Researcher: The target is a DUF6455 domain-containing protein from Roseibium, possibly just one domain: MGWIDRMNERAALMGRMLETIDAMDPEQQGHSLARGLRTASGNCMNCKNAEACARWLDEHPEGTGMAPEICLNRTLFASWKKN

The starting antibody Fv, numbered sequentially along each chain, is: VH: QVQLQESGPGLVAPSQSLSITCTVSGFLLSFFRVNWVRQPPGKGLEWLGMIGIFGKTYYNSALKSRLSISKDNSKSQVFLKMNSLHTDDTARYYCARSNFSIMVYWGQGTTVTVSS VL: DIVLTQSPASLSASVGETVTITCRASGNVDELLAWYQQKQGKSPQLLVYYADDLGDGVPSRFSGSGSGTQYSLKINSLQPDDFGSYYCQHALIPPTFGGGTKLEIK

How does it sit?

Modeller: Every structure and binding effect here is computed rather than observed. Heavy-chain loops lie along the target from Met7 to Thr20, with heavy-chain Phe100 among target Met7, Met14 and Met45. Light-chain Glu31, Asp52 and Asp53 form salt bridges with target Arg38.

Researcher: Take heavy-chain Phe54 to Leu and Asn99 to His, with light-chain Asp53 to His. Phe54 touches target Glu19 and Thr20, Asn99 hydrogen-bonds to target Asn8, and Asp53 pairs with target Arg38. True or false: binding changes very little.

Modeller: False; predicted binding deteriorates greatly. No reliable pose emerges, so contacts cannot apportion the blame.

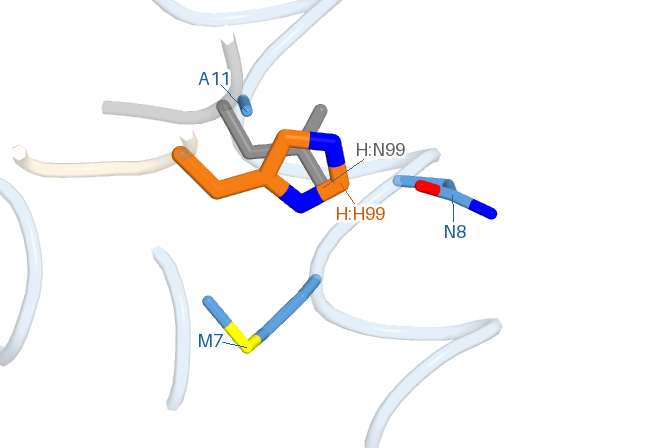
Heavy-chain Asn99 to His, old side chain gray and new orange, with target Met7, Asn8 and Ala11 in blue. Throughout, dashed lines are the polar contacts of just the one model drawn; a bond that most other predictions lack is treated as absent in the text.

Researcher: Heavy-chain Phe54 also has a backbone hydrogen bond with target Glu19. Would Phe54 to Leu alone bind less well?

Modeller: Yes, far less well in the prediction, again without a dependable pose. The broad ring may help seat this particular design. The start remains our working design.

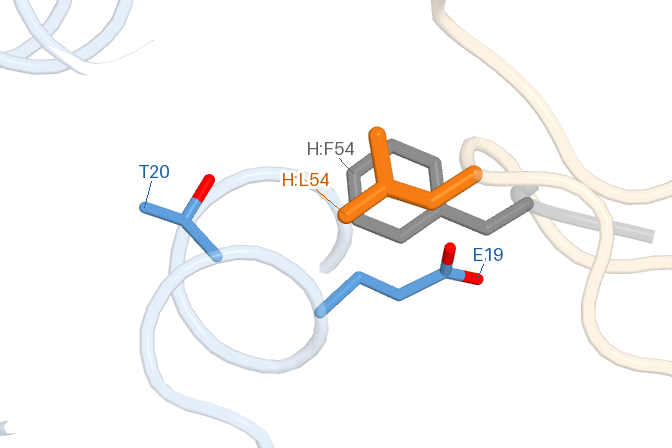
Heavy-chain Phe54 to Leu, with target Glu19 and Thr20.

Researcher: Suppose heavy-chain Arg33 to Lys and Lys56 to Thr are present. Arg33 grazes target Glu19 and Met24; Lys56 has no lasting contact. Is this a poorer binder?

Modeller: No, it is predicted to be about as good. Lys33 pairs with target Glu27 and Thr56 hydrogen-bonds to target Gln28, but the pose moves and heavy-chain Ile53 loses target Glu19. Gains and losses may cancel, and neither replacement is kept.

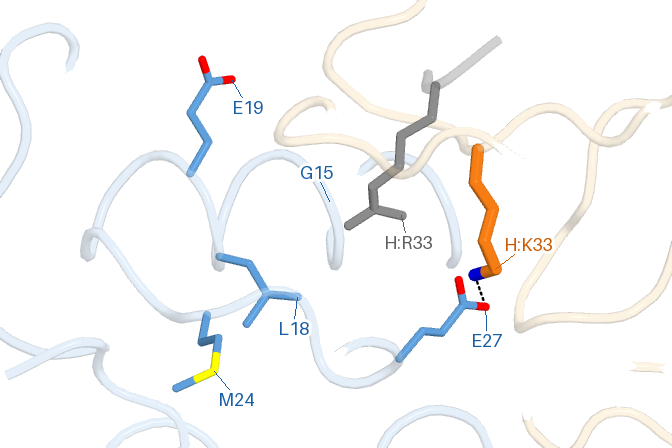
Heavy-chain Arg33 to Lys, with target Glu19, Met24 and Glu27.

Researcher: Consider heavy-chain Asn99 to Leu and light-chain Tyr49 to Phe. Asn99 contacts target Asn8 and Ala11; the framework Tyr49 rests against target Trp3 and Met7. True or false: binding barely changes.

Modeller: False; computed binding falls sharply, and the placement is uncertain. Both replacements remove hydrogen-bonding groups, but their effects cannot be separated.

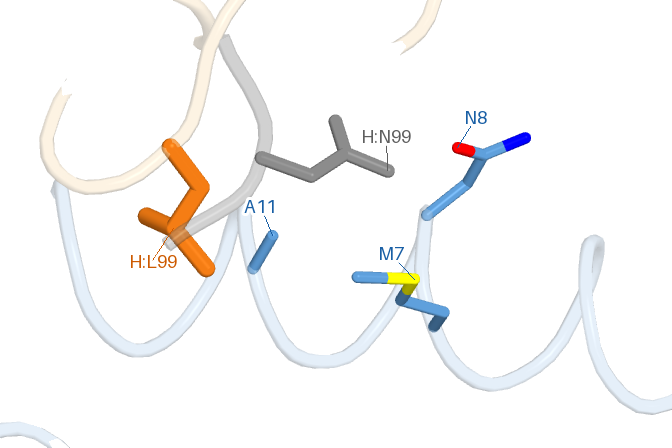
Heavy-chain Asn99 to Leu, overlaid on the earlier pose, with target Met7, Asn8 and Ala11.

Researcher: Heavy-chain Phe32 touches target Ala12, heavy-chain Phe54 target Glu19, and light-chain Tyr49 target Trp3. Would Phe32 to Leu, Phe54 to Leu and Tyr49 to Arg together bind less well?

Modeller: Yes, much less well by prediction, with no trustworthy pose. Leu54 alone already harms this design, so it could suffice as the explanation.

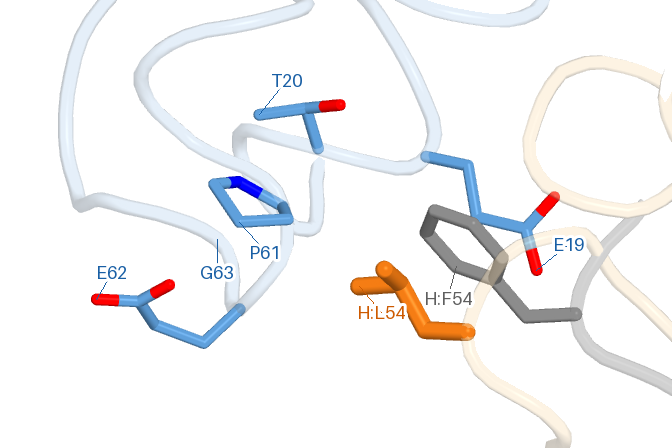
Heavy-chain Phe54 to Leu, with target Glu19, Thr20 and Pro61 through Gly63.

Researcher: Suppose heavy-chain Phe32 to Val and Asn99 to Ala alter the contacts with target Ala12 and Asn8, respectively. Is the binder poorer?

Modeller: No, modelled binding is about the same, and the working design stands. Val32 loses steady contact, while Ala99 and heavy-chain Ile102 reach target Met7 in an altered pose. Apparently neither original side chain is indispensable.

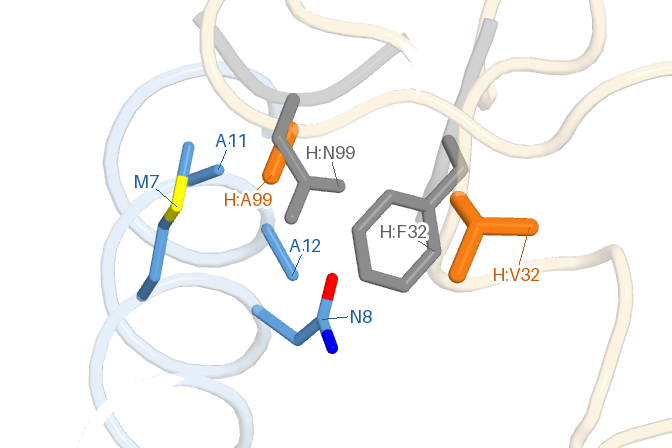
Heavy-chain Asn99 to Ala and Phe32 to Val, with target Met7, Asn8, Ala11 and Ala12.

Researcher: Heavy-chain Phe31 lies against target Arg16. True or false: Phe31 to His changes binding very little.

Modeller: False; predicted binding improves, making this the working design. The histidine still meets Arg16, and a smaller, polar ring may suit that charged neighbour better. As the binder resettles, heavy-chain Phe54 reaches target Glu62 and light-chain Asn28 hydrogen-bonds to the target's own His31, although light-chain Asp53 loses its salt bridge.

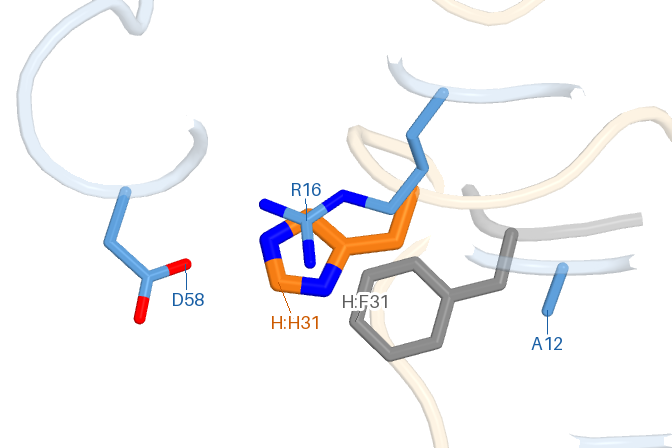
Heavy-chain Phe31 to His, with target Ala12, Arg16 and Asp58.

Researcher: Heavy-chain Phe54 now spans target Glu19, Thr20 and Pro61 through Gly63; heavy-chain Phe100 covers target Met14, Gly15, Leu18 and Leu37. Would Phe54 to Leu with Phe100 to Leu bind less well?

Modeller: No, about as well in the prediction, so the pair is not adopted. Leu54 only skims the target, Leu100 retains target Met14, and light-chain Ile93 gains target Pro26. The cost of Leu54 seems to depend on the surrounding design.

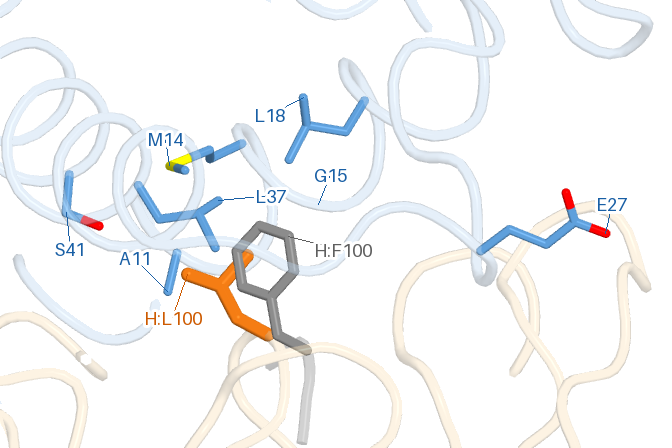
Heavy-chain Phe100 to Leu, with target Met14, Gly15, Leu18 and Leu37.

Researcher: Suppose we have heavy-chain Arg33 to Asn, Phe54 to Ser and Ser101 to Arg. Arg33 now forms a salt bridge with target Glu19, Phe54 covers the patch just described, and Ser101 has no regular partner. A poorer binder?

Modeller: Yes, a poorer one is predicted. Asn33 and Ser54 both disengage and the pose changes. Arg101 reaches target Leu33 and Leu37, but that probably cannot repay the lost packing around target Glu19.

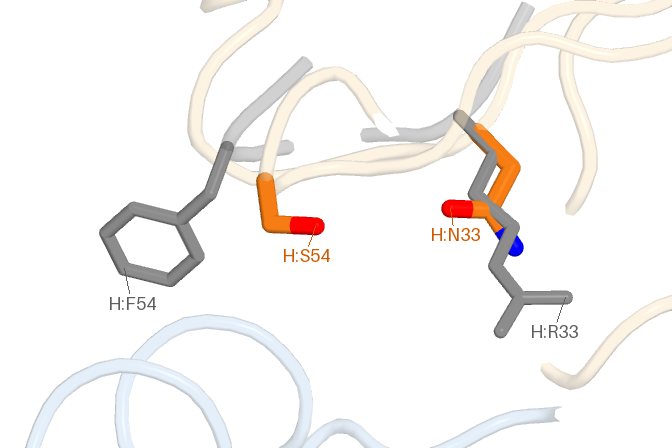
Heavy-chain Phe54 to Ser and Arg33 to Asn, with the old binder overlaid on the new pose.

Researcher: Light-chain Ile93 has no persistent contact in the working design. True or false: Ile93 to Lys changes little.

Modeller: True, as modelled, and it is not kept. Lys93 touches target Asp25 and other light-chain residues gain target Leu33 and Leu37. Heavy-chain contacts with target Ala11 and Glu62 disappear as the binder moves, perhaps an even trade.

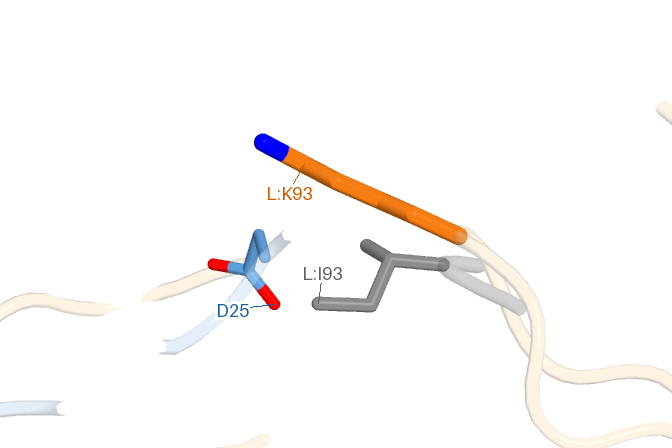
Light-chain Ile93 to Lys near target Asp25, with the old binder overlaid on the new pose.

Researcher: Heavy-chain Phe100 still covers the patch around target Met14 and Leu18, and light-chain Leu32 touches target Ala34, Leu37 and Arg38. Would Phe100 to Leu with Leu32 to Met bind less well?

Modeller: No, it is expected to bind better, and both carry forward. Leu100 contacts target Met14 and Gly15, Met32 keeps target Leu37 and Arg38, and light-chain Tyr49 gains a hydrogen bond to target Asn8. Flexible hydrophobic side chains may fit these helices more comfortably, though neither replacement is isolated.

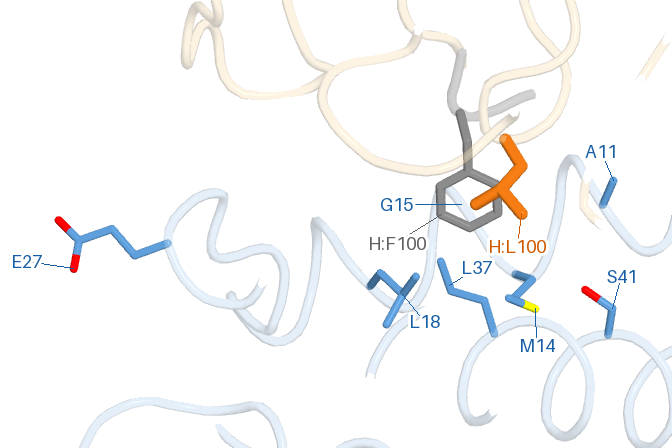
Heavy-chain Phe100 to Leu, with target Met14, Gly15, Leu18 and Leu37.

Researcher: Suppose heavy-chain Phe54 to Leu comes with light-chain Asp56 to Val and Ala91 to Leu. Phe54 lies between target Glu19 and the Pro61 loop, Asp56 touches target Ile4, and Ala91 has no stable contact. Is the binder poorer?

Modeller: No, it is predicted to be better, and all three join the working design. Leu54 touches target Glu62, Val56 stays against target Ile4, and Leu91 remains unengaged. The pose adjusts, bringing heavy-chain Leu100 onto target Leu18 and Leu37. That packing may help, as may valine's hydrophobic match with isoleucine, but the credit belongs to the set.

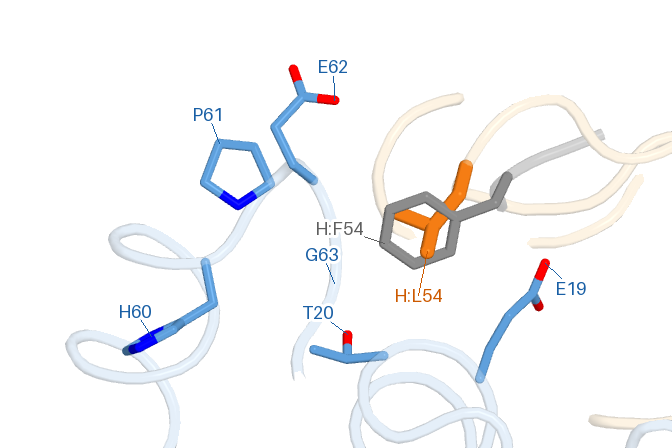
Heavy-chain Phe54 to Leu, with target Glu19, Thr20 and His60 through Gly63.

Researcher: Light-chain Met32 now nestles against target Leu33, Ala34 and Leu37. True or false: Met32 to Ala changes binding very little.

Modeller: False; predicted binding deteriorates severely. Ala32 scarcely reaches target Leu37, and heavy-chain Leu100 loses that residue as the binder repositions. A methyl group is probably too short to cover this hydrophobic patch.

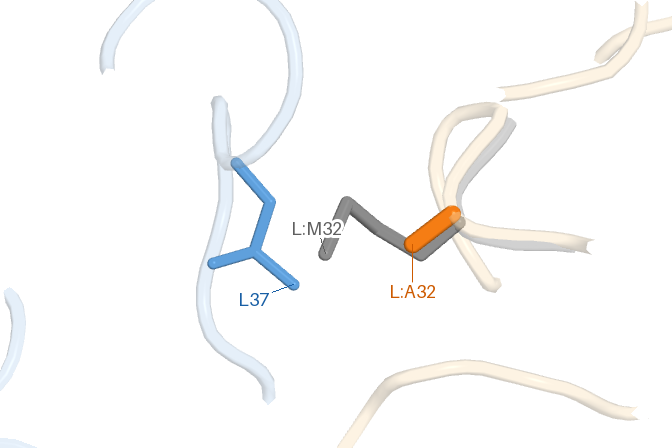
Light-chain Met32 to Ala near target Leu37, with the old binder overlaid on the new pose.

Researcher: Heavy-chain Arg33 pairs with target Glu19, heavy-chain Asn99 hydrogen-bonds to target Ala11's backbone, and light-chain Ile93 touches target Pro26. Would Arg33 to Gly, Asn99 to Gly and Ile93 to Val bind less well?

Modeller: Yes, less well by computation. The glycines make little or no contact, Val93 meets target Met24 in a changed pose, and heavy-chain Leu100 leaves target Leu18 and Leu37. Two glycines may loosen the loops, though this variant cannot establish that.

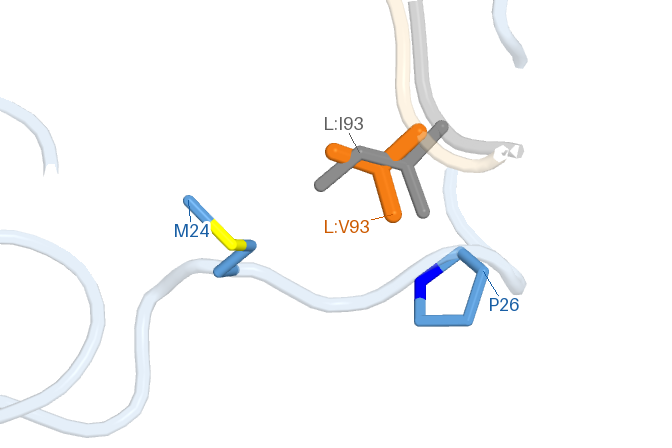
Light-chain Ile93 to Val near target Met24 and Pro26, with the old binder overlaid on the new pose.

Researcher: Suppose heavy-chain Arg33 to Asp and light-chain Glu31 to His are present. The old residues form salt bridges with target Glu19 and Arg38, respectively. Is this a poorer binder?

Modeller: No, the prediction is a better one, and both are kept. Asp33 sits near the similarly negative target Glu19, and light-chain His31 just brushes target Ala34. Heavy-chain Leu100 gains target Gly15 but loses Leu37. These contacts do not explain the improvement.

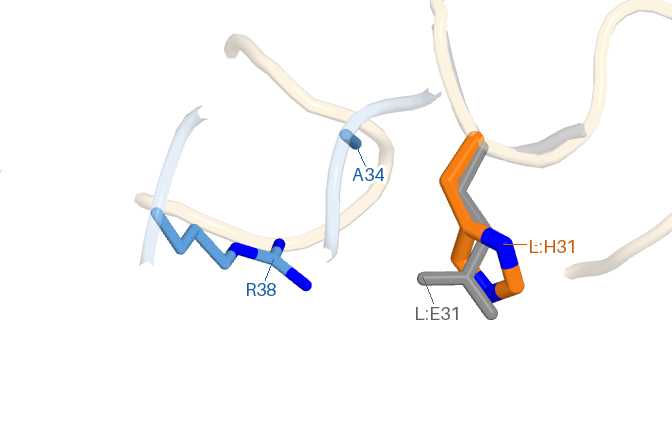
Light-chain Glu31 to His, with target Ala34 and Arg38.

Researcher: Which design is best overall?

Modeller: That one, predicted to bind far better than the start, with a confidently modelled interface: VH: QVQLQESGPGLVAPSQSLSITCTVSGFLLSHFDVNWVRQPPGKGLEWLGMIGILGKTYYNSALKSRLSISKDNSKSQVFLKMNSLHTDDTARYYCARSNLSIMVYWGQGTTVTVSS VL: DIVLTQSPASLSASVGETVTITCRASGNVDHMLAWYQQKQGKSPQLLVYYADDLGVGVPSRFSGSGSGTQYSLKINSLQPDDFGSYYCQHLLIPPTFGGGTKLEIK

It carries heavy-chain His31, Asp33, Leu54 and Leu100, and light-chain His31, Met32, Val56 and Leu91.

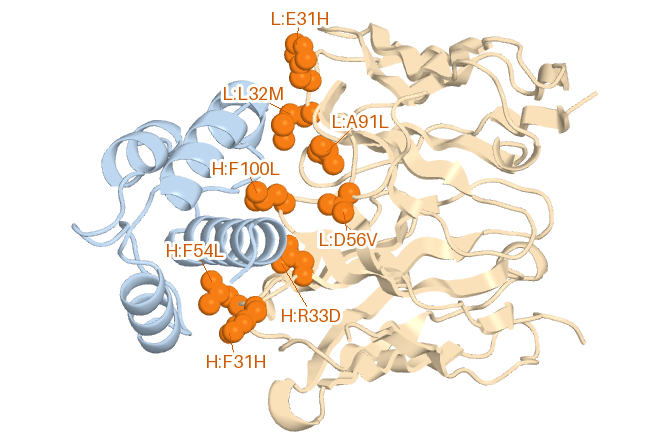
The whole final complex, target pale blue and binder pale orange, with side chains that differ from the start as orange spheres.

Researcher: What does this target want from a binder?

Modeller: The predictions favor hydrophobic cover for its helices: a long side chain like light-chain Met32 over target Leu33, Ala34 and Leu37, and heavy-chain Leu100 beside target Gly15 and Leu18. At target Arg16 they prefer heavy-chain His31, a polar ring that can hydrogen-bond. The best model also holds target Glu19 with heavy-chain Ile53, target Ala11's backbone with heavy-chain Asn99, and target Arg38 with light-chain Tyr50 and the acidic Asp52 and Asp53.

They disfavor shrinking light-chain Met32 to alanine, or stripping heavy-chain position 33 along with 54 or 99, though that evidence comes from combined replacements. Not every salt bridge needs preserving. Heavy-chain position 54 appears to need hydrophobic bulk, with leucine harmful in the starting design and acceptable only once other residues have changed.